The target is the DUF1638 domain-containing protein from Phascolarctobacterium.

Target sequence: MGKRAIYSCITLQKELENTIKKIGFDGKVTYLNVALHSDPQKMHETLQRIIDENTEAEEIVICVSGCGKATCDLKATTCPIAVPRTMDCIDVLLTGSGIKRPDGAIFITKSWMNFMKNSTIDYAKLVQERGQAEAEIFLKQLYKGFTDFYIIDTGTYDLQEVEAYIMPLVKLLGGTLTRLPGPYKVLEKLVSGKYDDSVIAIPKGGTLSIHEFDGLRPCTIKK

Starting binder sequence: MRRRLILFFRRKNFSREDAEELLFLISHIFRSKNKKNIRLRLYYRKSPDGKISYVIIVVTYED

Computed backbone of the complex, before any changes:
Amino acid sequence: MGKRAIYSCITLQKELENTIKKIGFDGKVTYLNVALHSDPQKMHETLQRIIDENTEAEEIVICVSGCGKATCDLKATTCPIAVPRTMDCIDVLLTGSGIKRPDGAIFITKSWMNFMKNSTIDYAKLVQERGQAEAEIFLKQLYKGFTDFYIIDTGTYDLQEVEAYIMPLVKLLGGTLTRLPGPYKVLEKLVSGKYDDSVIAIPKGGTLSIHEFDGLRPCTIKK
Amino acid sequence: MRRRLILFFRRKNFSREDAEELLFLISHIFRSKNKKNIRLRLYYRKSPDGKISYVIIVVTYED
């Protein structure tokens, strides 16, 4: 069995860990800095450097979506690469659900909650720092025009904990909170190595074409 | 129509990594709004004595 290496968004950690527990994976798993998700050019450069500098892995598995087309034009310079055929990490979680992804929705996971609760835009922290009235003004401005919240049930965390955390914000905005199943089936394909059409597999020497994403949701974040 | 939102934060003990995590959260919110051509820029600086961090996040997008 050849060595495979996984590089993944940290926001997928619990689902990837659960997948590895179920299927097994004997290679190295590395989690990428979360800030790369908002900087597609830096994400691309980081991934290409990882591939180019690879000396040990016989295949690199990239559990990173084409956020802002960060994976487009990646070159498999040192080994084959595999990437999910999705435009963002939410689509990764929804693979296999059969659900049409709601438009104009904020998607919540425990990973997202953990980042939010430790951030300067956390509701309770804003109240502590600015007082209730100013915190509400800030949050209503930040979330302007947006009321539909969905928690993705991946079976890897306590939904009620996350719902309790976010409900004050949802109520402030006059919104709704709905559960969606997130079976993350593409992660199972990526971990097992039994690829189907949900995985883009590029042989050594190949290049990941932008056309691999034809027909998917448009990416809204620009380089 | 092109839009701009500027978010300004002044914090003690606020690292560049903290600012980058904040950028991720704001990116997630704007991606959810389904706006076109979203760009985010992070500007991070410290006061001369190193005690205060100034964080500017500029979001531009099209309706």

Every structure, contact and change in binding described here is computed; none has been measured.

The first variant carries H28Y, Y43E and T60E. In the starting binder, the parent here, His28 lies on the helix, packs on the target's Ile90 and Trp112, and hydrogen-bonds to the backbone of the target's Phe107. Tyr43 and Thr60, on strands 2 and 3, have no steady target contact. Within the binder, the combined change is predicted to decrease affinity for the target, and the parent is retained. Tyr28 keeps all of the histidine's contacts and also packs on Phe107, but Ser32 nearby loses its hydrogen bond to the backbone of the target's Ala105. That loss may contribute; the contacts do not settle the matter.

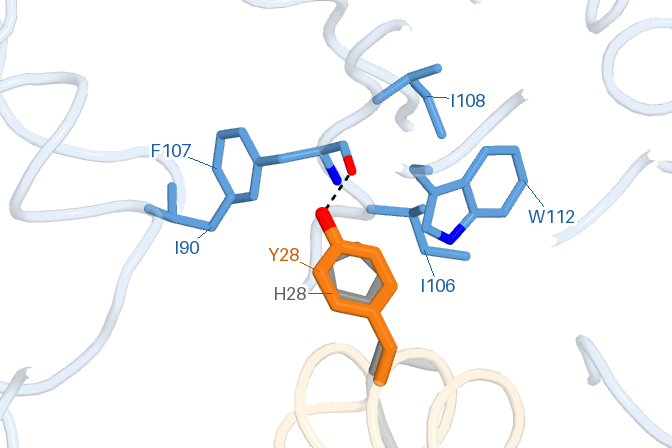
H28Y in close-up, with the old side chain in gray, the new one in orange and target residues, including Ile90, Phe107 and Trp112, in blue. Each close-up shows one of several predicted models, with close polar atoms joined by dashes; some don't hold up in repeat predictions, and the text doesn't count them.

The next variant, on the same parent, combines R11S, E21Y, H28M and R31T. Arg11, on strand 1, hydrogen-bonds to the target's Thr120 and forms a salt bridge with its Glu129. On the helix, Glu21 packs on Phe115, His28 is placed as before, and Arg31 hydrogen-bonds to the backbone of the target's His37 while packing on Ile221. With these mutations, the binder is predicted to bind the target far less avidly, so the parent stands. The model finds no dependable bound arrangement. Serine at 11 carries no charge to pair with Glu129, which may be part of the cause, though four mutations came together.

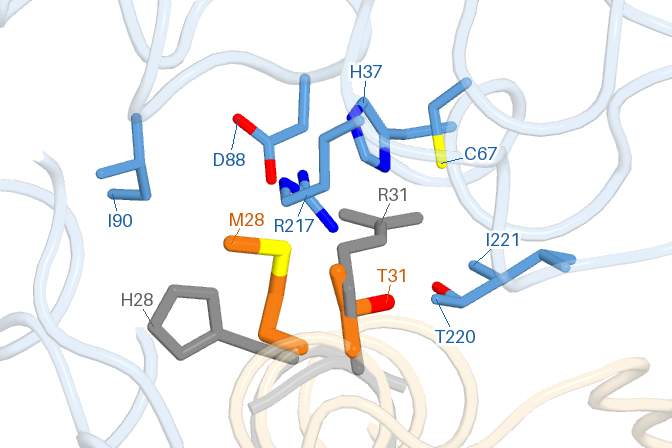
R31T and H28M in close-up, with target residues His37, Ile90 and Ile221 among those drawn.

L5F, R11Y, E20Y and K33I are tried together next. Leu5 has no steady target contact. Arg11 holds its polar contacts with Thr120 and Glu129, Glu20 packs on the target's Ala35 from the helix, and Lys33, near the helix end, hydrogen-bonds to the backbone of Leu142 and packs on Tyr143. Set against the parent, this entry is a large predicted regression, and none of it is kept. The bound pose is not reliably predicted. Isoleucine's hydrocarbon side chain cannot replace the hydrogen bond made by Lys33, a plausible but unisolated part of the loss.

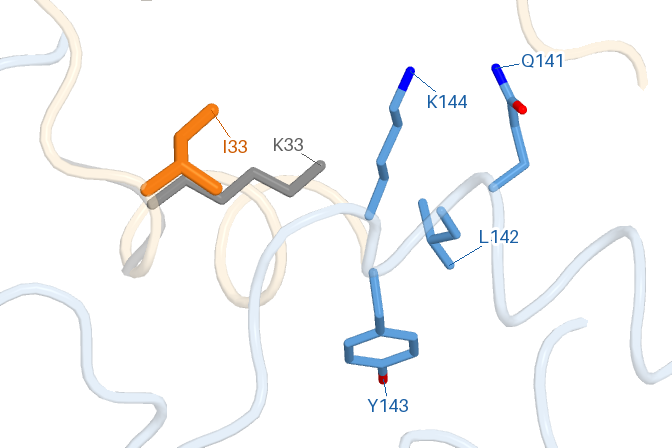
K33I, laid onto the earlier design's pose, with target residues Leu142, Tyr143 and Lys144 among those drawn.

The following variant brings E20M, H28Y, R31D and I38L. Glu20 packs on Ala35, His28 sits against Ile90 and Trp112, and Arg31 reaches the His37 backbone and Ile221. Ile38, in the loop after the helix, makes backbone-to-backbone hydrogen bonds with the target's Thr220 and Lys222 and packs on Thr220 and Ile221. Compared with the parent, the set is predicted to reduce affinity for the target greatly, and the parent is unchanged. The computed complex loses its definition. R31D reverses the charge and shortens the side chain, so it probably cannot stand in for arginine; the other three mutations may matter as well.

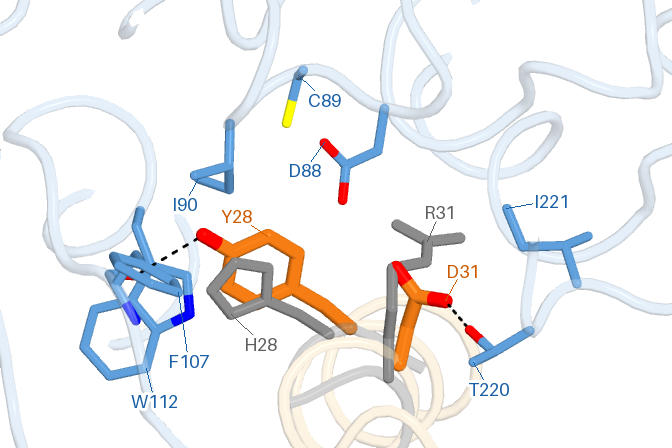
H28Y and R31D in close-up, with target residues Ile90, Phe107, Trp112 and Ile221 among those drawn.

L7I, L25M, F30N and R31F form the next variant. Leu7, on strand 1, packs on the target's Phe138. Leu25, on the helix, packs on Phe115, Met116 and Ile121, while Phe30 only grazes Leu142. Arg31 makes its usual contacts with His37 and Ile221. Within the binder, these changes are predicted to decrease affinity for the target by a wide margin; the parent remains. No trustworthy placement emerges. Phenylalanine at 31 lacks a polar group to replace arginine's hydrogen bond, which may contribute.

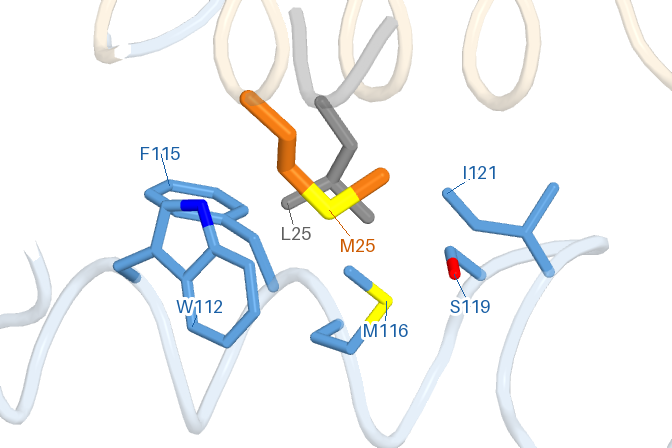
L25M in close-up, with target residues Phe115, Met116 and Ile121 among those drawn.

Three mutations follow: K12R, R31K and S32L. Lys12 has no steady target contact. Arg31 contacts the His37 backbone and Ile221, and Ser32 hydrogen-bonds to the Ala105 backbone while packing on the target's Ile106 and Phe146. With this set, the binder is predicted to bind far less avidly, and the parent is kept. The interface cannot be modelled with confidence. Leucine cannot make serine's side-chain hydrogen bond, a possible reason, but the variant does not separate position 32 from its neighbor at 31.

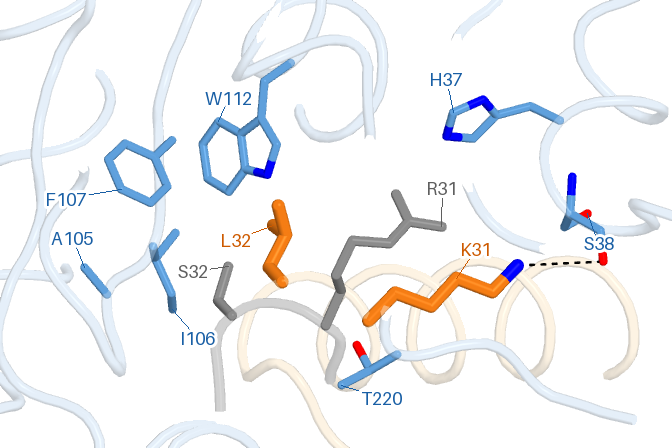
S32L and R31K in close-up, with target residues His37, Ala105, Ile106 and Thr220 among those drawn.

F14I, I26V, K33R and R39H come next. Phe14, in the loop before the helix, packs on Thr120; Ile26 lightly touches Ile121; Lys33 holds the Leu142 backbone and packs on Tyr143; and Arg39, on strand 2, packs on the target's Lys222. This entry is a predicted regression from the parent, and it is not carried forward. Ile14 still packs on Thr120. Arg33 hydrogen-bonds to the backbones of Leu142 and Lys144 and packs on Lys144 and Phe146, but Val26 and His39 have no steady contact, and Arg11 loses its hydrogen bond to Thr120. The lost contacts may outweigh those gained around position 33. Arginine there also brings one positive charge close to another, on Lys144.

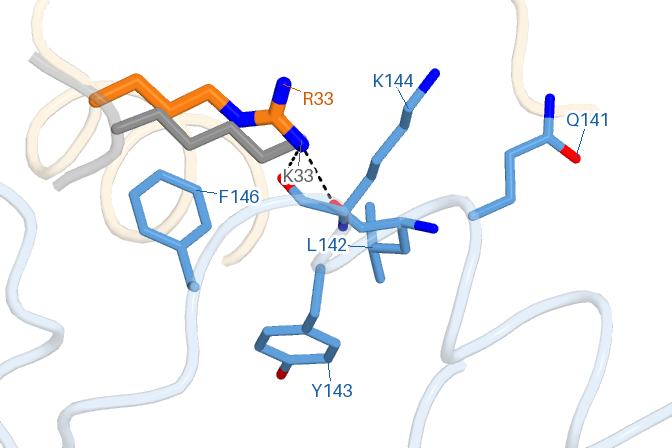
K33R in close-up, with target residues Leu142, Tyr143, Lys144 and Phe146 among those drawn.

The next variant holds L5Y, F14M, L25F and R39K. Leu5 is without steady target contact, Phe14 packs on Thr120, Leu25 fills the space beside Phe115, Met116 and Ile121, and Arg39 packs on Lys222. Compared with the parent, the set is predicted to reduce affinity for the target greatly, so the parent persists. The model gives no dependable pose. Phenylalanine is bulkier than leucine and may fit poorly at 25, but the contacts do not establish this.

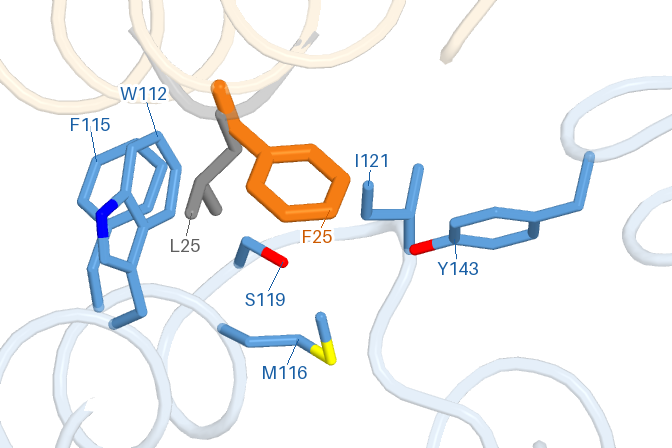
L25F in close-up, with target residues Phe115, Met116, Ile121 and Tyr143 among those drawn.

L7F, R11E, H28Y and R31K are then combined. Leu7 packs on Phe138; Arg11 has its hydrogen bond to Thr120 and salt bridge with Glu129; His28 packs on Ile90 and Trp112 and bonds to the Phe107 backbone; Arg31 bonds to the His37 backbone and packs on Ile221. Within the binder, this combination is predicted to increase affinity for the target, and all four mutations enter the new parent. Phe7 packs on both Phe138 and Leu142, and Tyr28 retains the histidine's contacts. Lys31 keeps Ile221 but not the hydrogen bond, and Glu11 packs on Thr120 with its negative charge uncomfortably near Glu129. Lys33 gains a hydrogen bond to the Lys144 backbone. The larger aromatic surface at 7 is a likely help, though no single mutation can claim the gain.

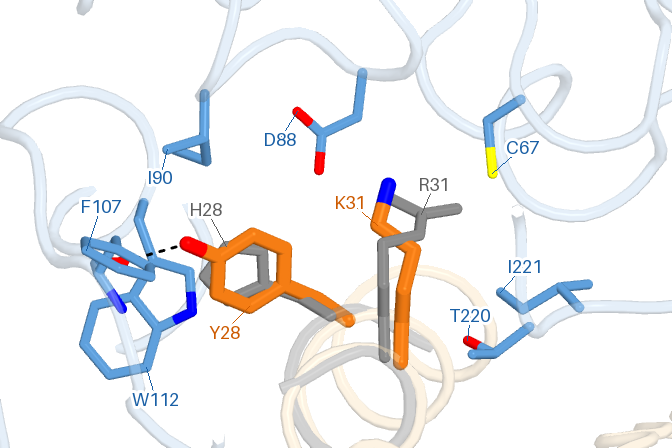
H28Y and R31K in close-up, with target residues Ile90, Phe107, Trp112 and Ile221 among those drawn.

On this new parent, S32F, K33L and K35T are introduced. Ser32 packs on Ile106 and Phe146, and its hydrogen bond to Ala105 is no longer present. Lys33 hydrogen-bonds to the backbones of Leu142 and Lys144 and packs on Phe146; Lys35, in the loop, scarcely meets Thr220. With these mutations, the binder is predicted to bind the target far less avidly, and the parent is retained. The computed pose is unreliable. Leucine at 33 gives up the lysine's hydrogen bonds, a probable cost, while the effect of phenylalanine at 32 remains unseparated.

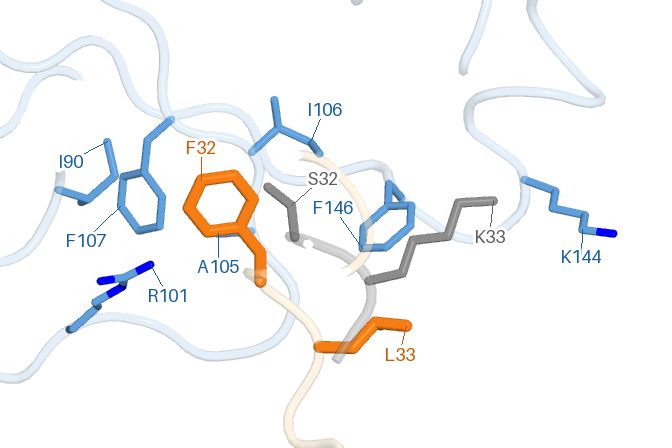
S32F and K33L in close-up, with target residues Ile106, Phe107, Lys144 and Phe146 among those drawn.

F24W, I29Q, K35Q and I38L follow. Phe24 packs on the target's Val34, His37 and Phe115; Ile29 packs on Leu142 and Tyr143; Lys35 makes only slight contact with Thr220; and Ile38 pairs through its backbone with Thr220 and Lys222. Against the parent, this entry is a large predicted regression, and nothing is carried over. No settled complex is predicted. Glutamine places a polar group where isoleucine offered a greasy surface to Leu142, which may be unfavorable.

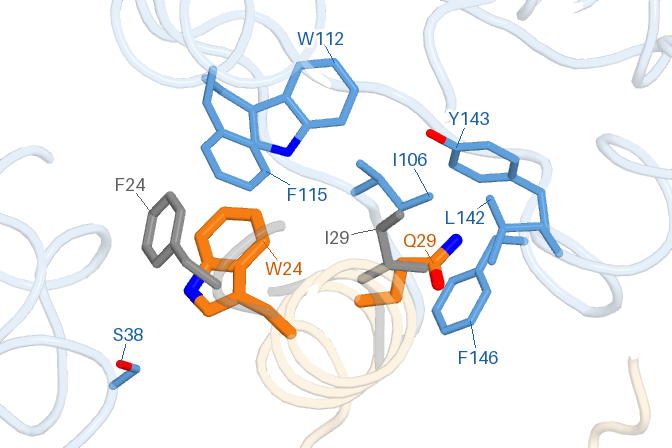
I29Q and F24W in close-up, with target residues Phe115, Leu142 and Tyr143 among those drawn.

The next set is E20A, K33E and R39K. Glu20 packs on Ala35, Lys33 makes its two backbone hydrogen bonds beside Phe146, and Arg39 packs on Lys222 despite their like charges. Compared with the parent, the variant is predicted to reduce affinity for the target greatly; the parent stays. The bound arrangement becomes uncertain. Alanine offers less side chain to cover Ala35, and glutamate reverses the charge at 33. Either could contribute, but the contacts do not say which does.

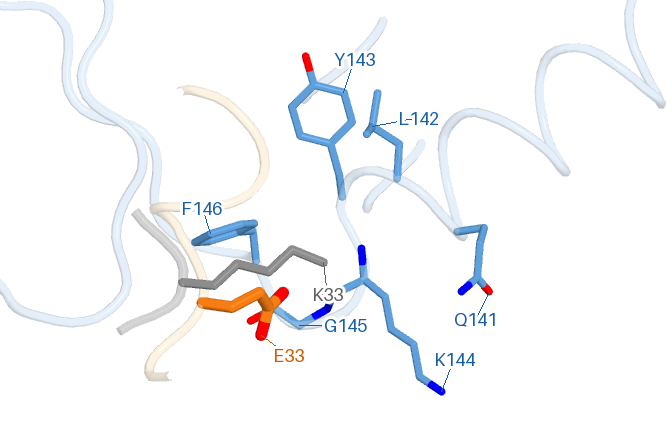
K33E, laid onto the earlier design's pose, with target residues Leu142, Lys144 and Phe146 among those drawn.

M1G, K12R and S32L make up the following variant. Met1 and Lys12 have no steady target contact, while Ser32 packs on Ile106 and Phe146. Within the binder, these changes are predicted to increase affinity for the target, and all three join the new parent. Leu32 packs on Ile106, Phe107 and Phe146, Phe24 regains contact with the target's Thr11, and positions 1 and 12 remain free of steady contact. Leucine's larger nonpolar surface probably suits this greasy patch, and here the parent had no Ser32 hydrogen bond to lose. The accompanying mutations still prevent a clean assignment.

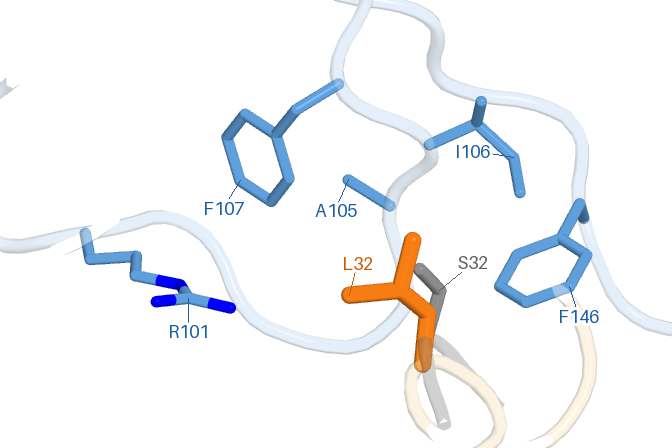
S32L in close-up, with target residues Ile106, Phe107 and Phe146 among those drawn.

F9K, L25M, K31F and K36L are tested on that parent. Phe9, on strand 1, packs on Ile121 and Phe138; Leu25 packs on Phe115, Met116 and Ile121; Lys31 packs on Ile221; and Lys36 has only marginal contact with Thr220. With this set, the binder is predicted to bind far less avidly, so the parent is unchanged. The model fails to place the partners convincingly. Lysine at 9 sets a charge against a nonpolar surface, a likely penalty among several possible ones.

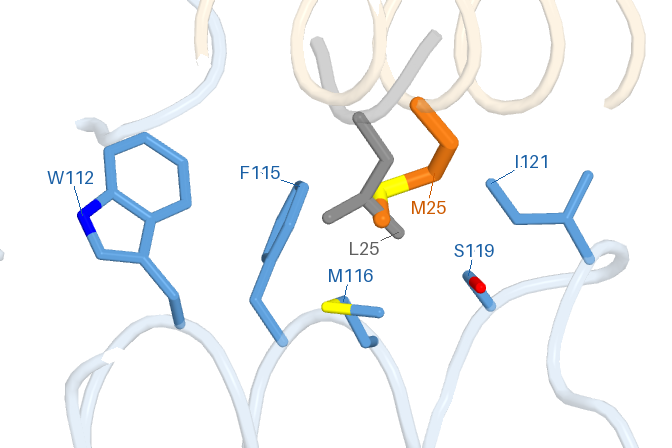
L25M in close-up, with target residues Phe115, Met116 and Ile121 among those drawn.

L22A, L40V and D49S come next. Leu22, on the helix, packs on Ile121; Leu40, on strand 2, and Asp49, in a loop, have no steady target contact. This entry is a large predicted regression from the parent, which is kept. Ala22 only skims Thr120, and Glu21 no longer packs on Val34 or Phe115. Glu11 gains a salt bridge with the target's Arg130 but gives up its packing on Thr120, and Phe7 adds Gln141. The smaller alanine probably leaves Ile121 poorly covered, and the new salt bridge does not compensate in the prediction.

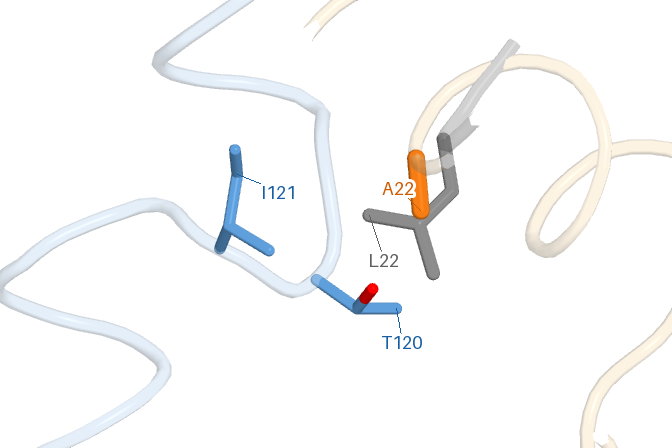
L22A in close-up, with target residues Thr120 and Ile121 drawn.

The variant after it contains F8Y, L23I and F30Y. Phe8, on strand 1, makes only faint contact with Arg130; Leu23 packs on the target's Ser38; and Phe30 brushes Leu142. Compared with the parent, it is predicted to reduce affinity for the target greatly, and the parent continues. No reliable pose is obtained. These are modest changes at lightly engaged positions, and the contacts do not explain so large a loss.

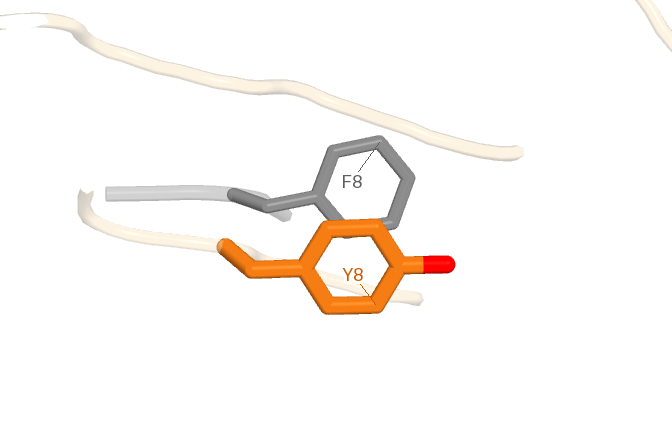
F8Y in close-up, where no target residue lies close enough to be drawn.

Y28P, I38T and R39F are then combined. Tyr28 packs on Ile90 and Trp112 and hydrogen-bonds to the Phe107 backbone; Ile38 now touches Thr220 and Lys222 only weakly; Arg39 packs on Lys222. Within the binder, these changes are predicted to decrease affinity for the target severely, and the parent is retained. The predicted complex is no longer well defined. Proline tends to disrupt a helix and cannot supply tyrosine's side-chain hydrogen bond, so Y28P is a likely contributor.

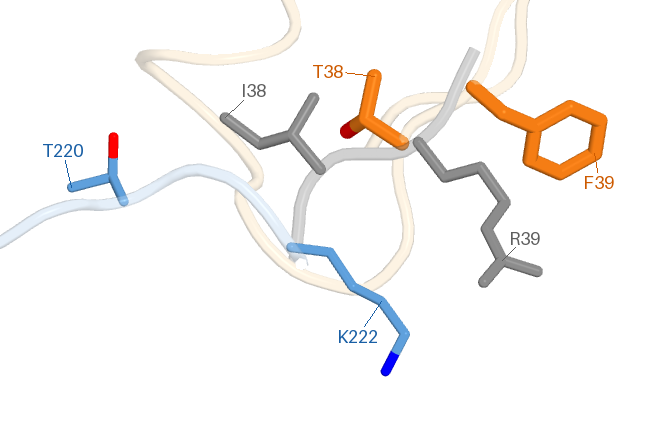
R39F and I38T, laid onto the earlier design's pose, with target residues Thr220 and Lys222 drawn.

Another variant carries E21L, L22Y, L25R and N34Q. Glu21 packs on Val34 and Phe115, Leu22 on Ile121, and Leu25 on Phe115, Met116 and Ile121; Asn34, in the loop, lies at the fringe of Asp103, Gly104 and Thr220. With these mutations, the binder is predicted to bind the target far less avidly, and the parent stands. Its bound pose cannot be assigned with confidence. Arginine at 25 brings a charge to a largely nonpolar surface, which probably costs affinity, though the other changes may add to the loss.

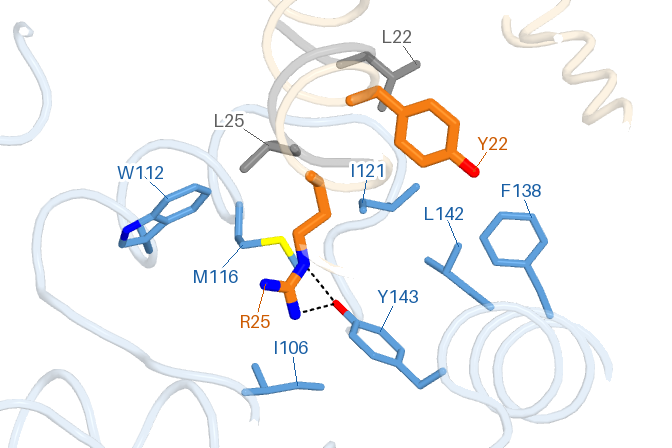
L25R and L22Y in close-up, with target residues Met116, Ile121 and Phe138 among those drawn.

The best design overall is therefore the parent that carries L7F, R11E, H28Y and R31K together with M1G, K12R and S32L. Its predicted binding is far better than that of the starting binder.

Final binder sequence: GRRRLIFFFRERNFSREDAEELLFLISYIFKLKNKKNIRLRLYYRKSPDGKISYVIIVVTYED

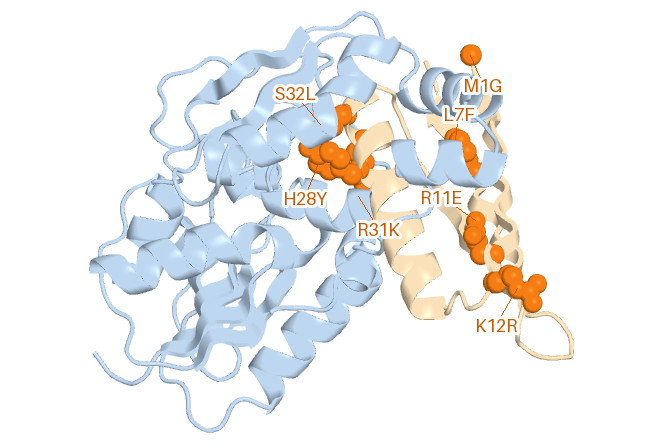
The whole final complex, with the target in pale blue, the binder in pale orange and the side chains that differ from the start shown as orange spheres.

The predictions favor a binder whose helix presents a mostly nonpolar face to this target. Leu22 and Leu25 cover Ile121, with Leu25 also meeting Phe115 and Met116. The variants with alanine or tyrosine at 22, or methionine, phenylalanine or arginine at 25, all fare far worse, though always alongside other mutations. Phe24 and Ile29 extend this face toward Val34 and Phe115 and toward Leu142 and Tyr143. On strand 1, Phe7 and Phe9 suit the surface around Phe138, where a charged side chain is a doubtful choice.

Position 28 favors an aromatic side chain that can also hydrogen-bond to the Phe107 backbone. Tyrosine does both, yet it appears in losing as well as winning combinations, so its neighbors matter. At 32, leucine suits Ile106, Phe107 and Phe146 in the later parent, but an earlier combination containing it fails. Lys33 is best left as lysine, which reaches the backbones of Leu142 and Lys144; isoleucine, leucine, glutamate and arginine all occur in weaker predicted variants.

Position 31 accepts lysine in the best design, while threonine, aspartate and phenylalanine appear only in losing sets. Arg39 is retained throughout, although its like charge near Lys222 leaves its value uncertain. The predictions therefore advise against placing charge in the nonpolar patch, trimming the leucines that fill it, or breaking the helix, and they advise judging each mutation together with its neighbors.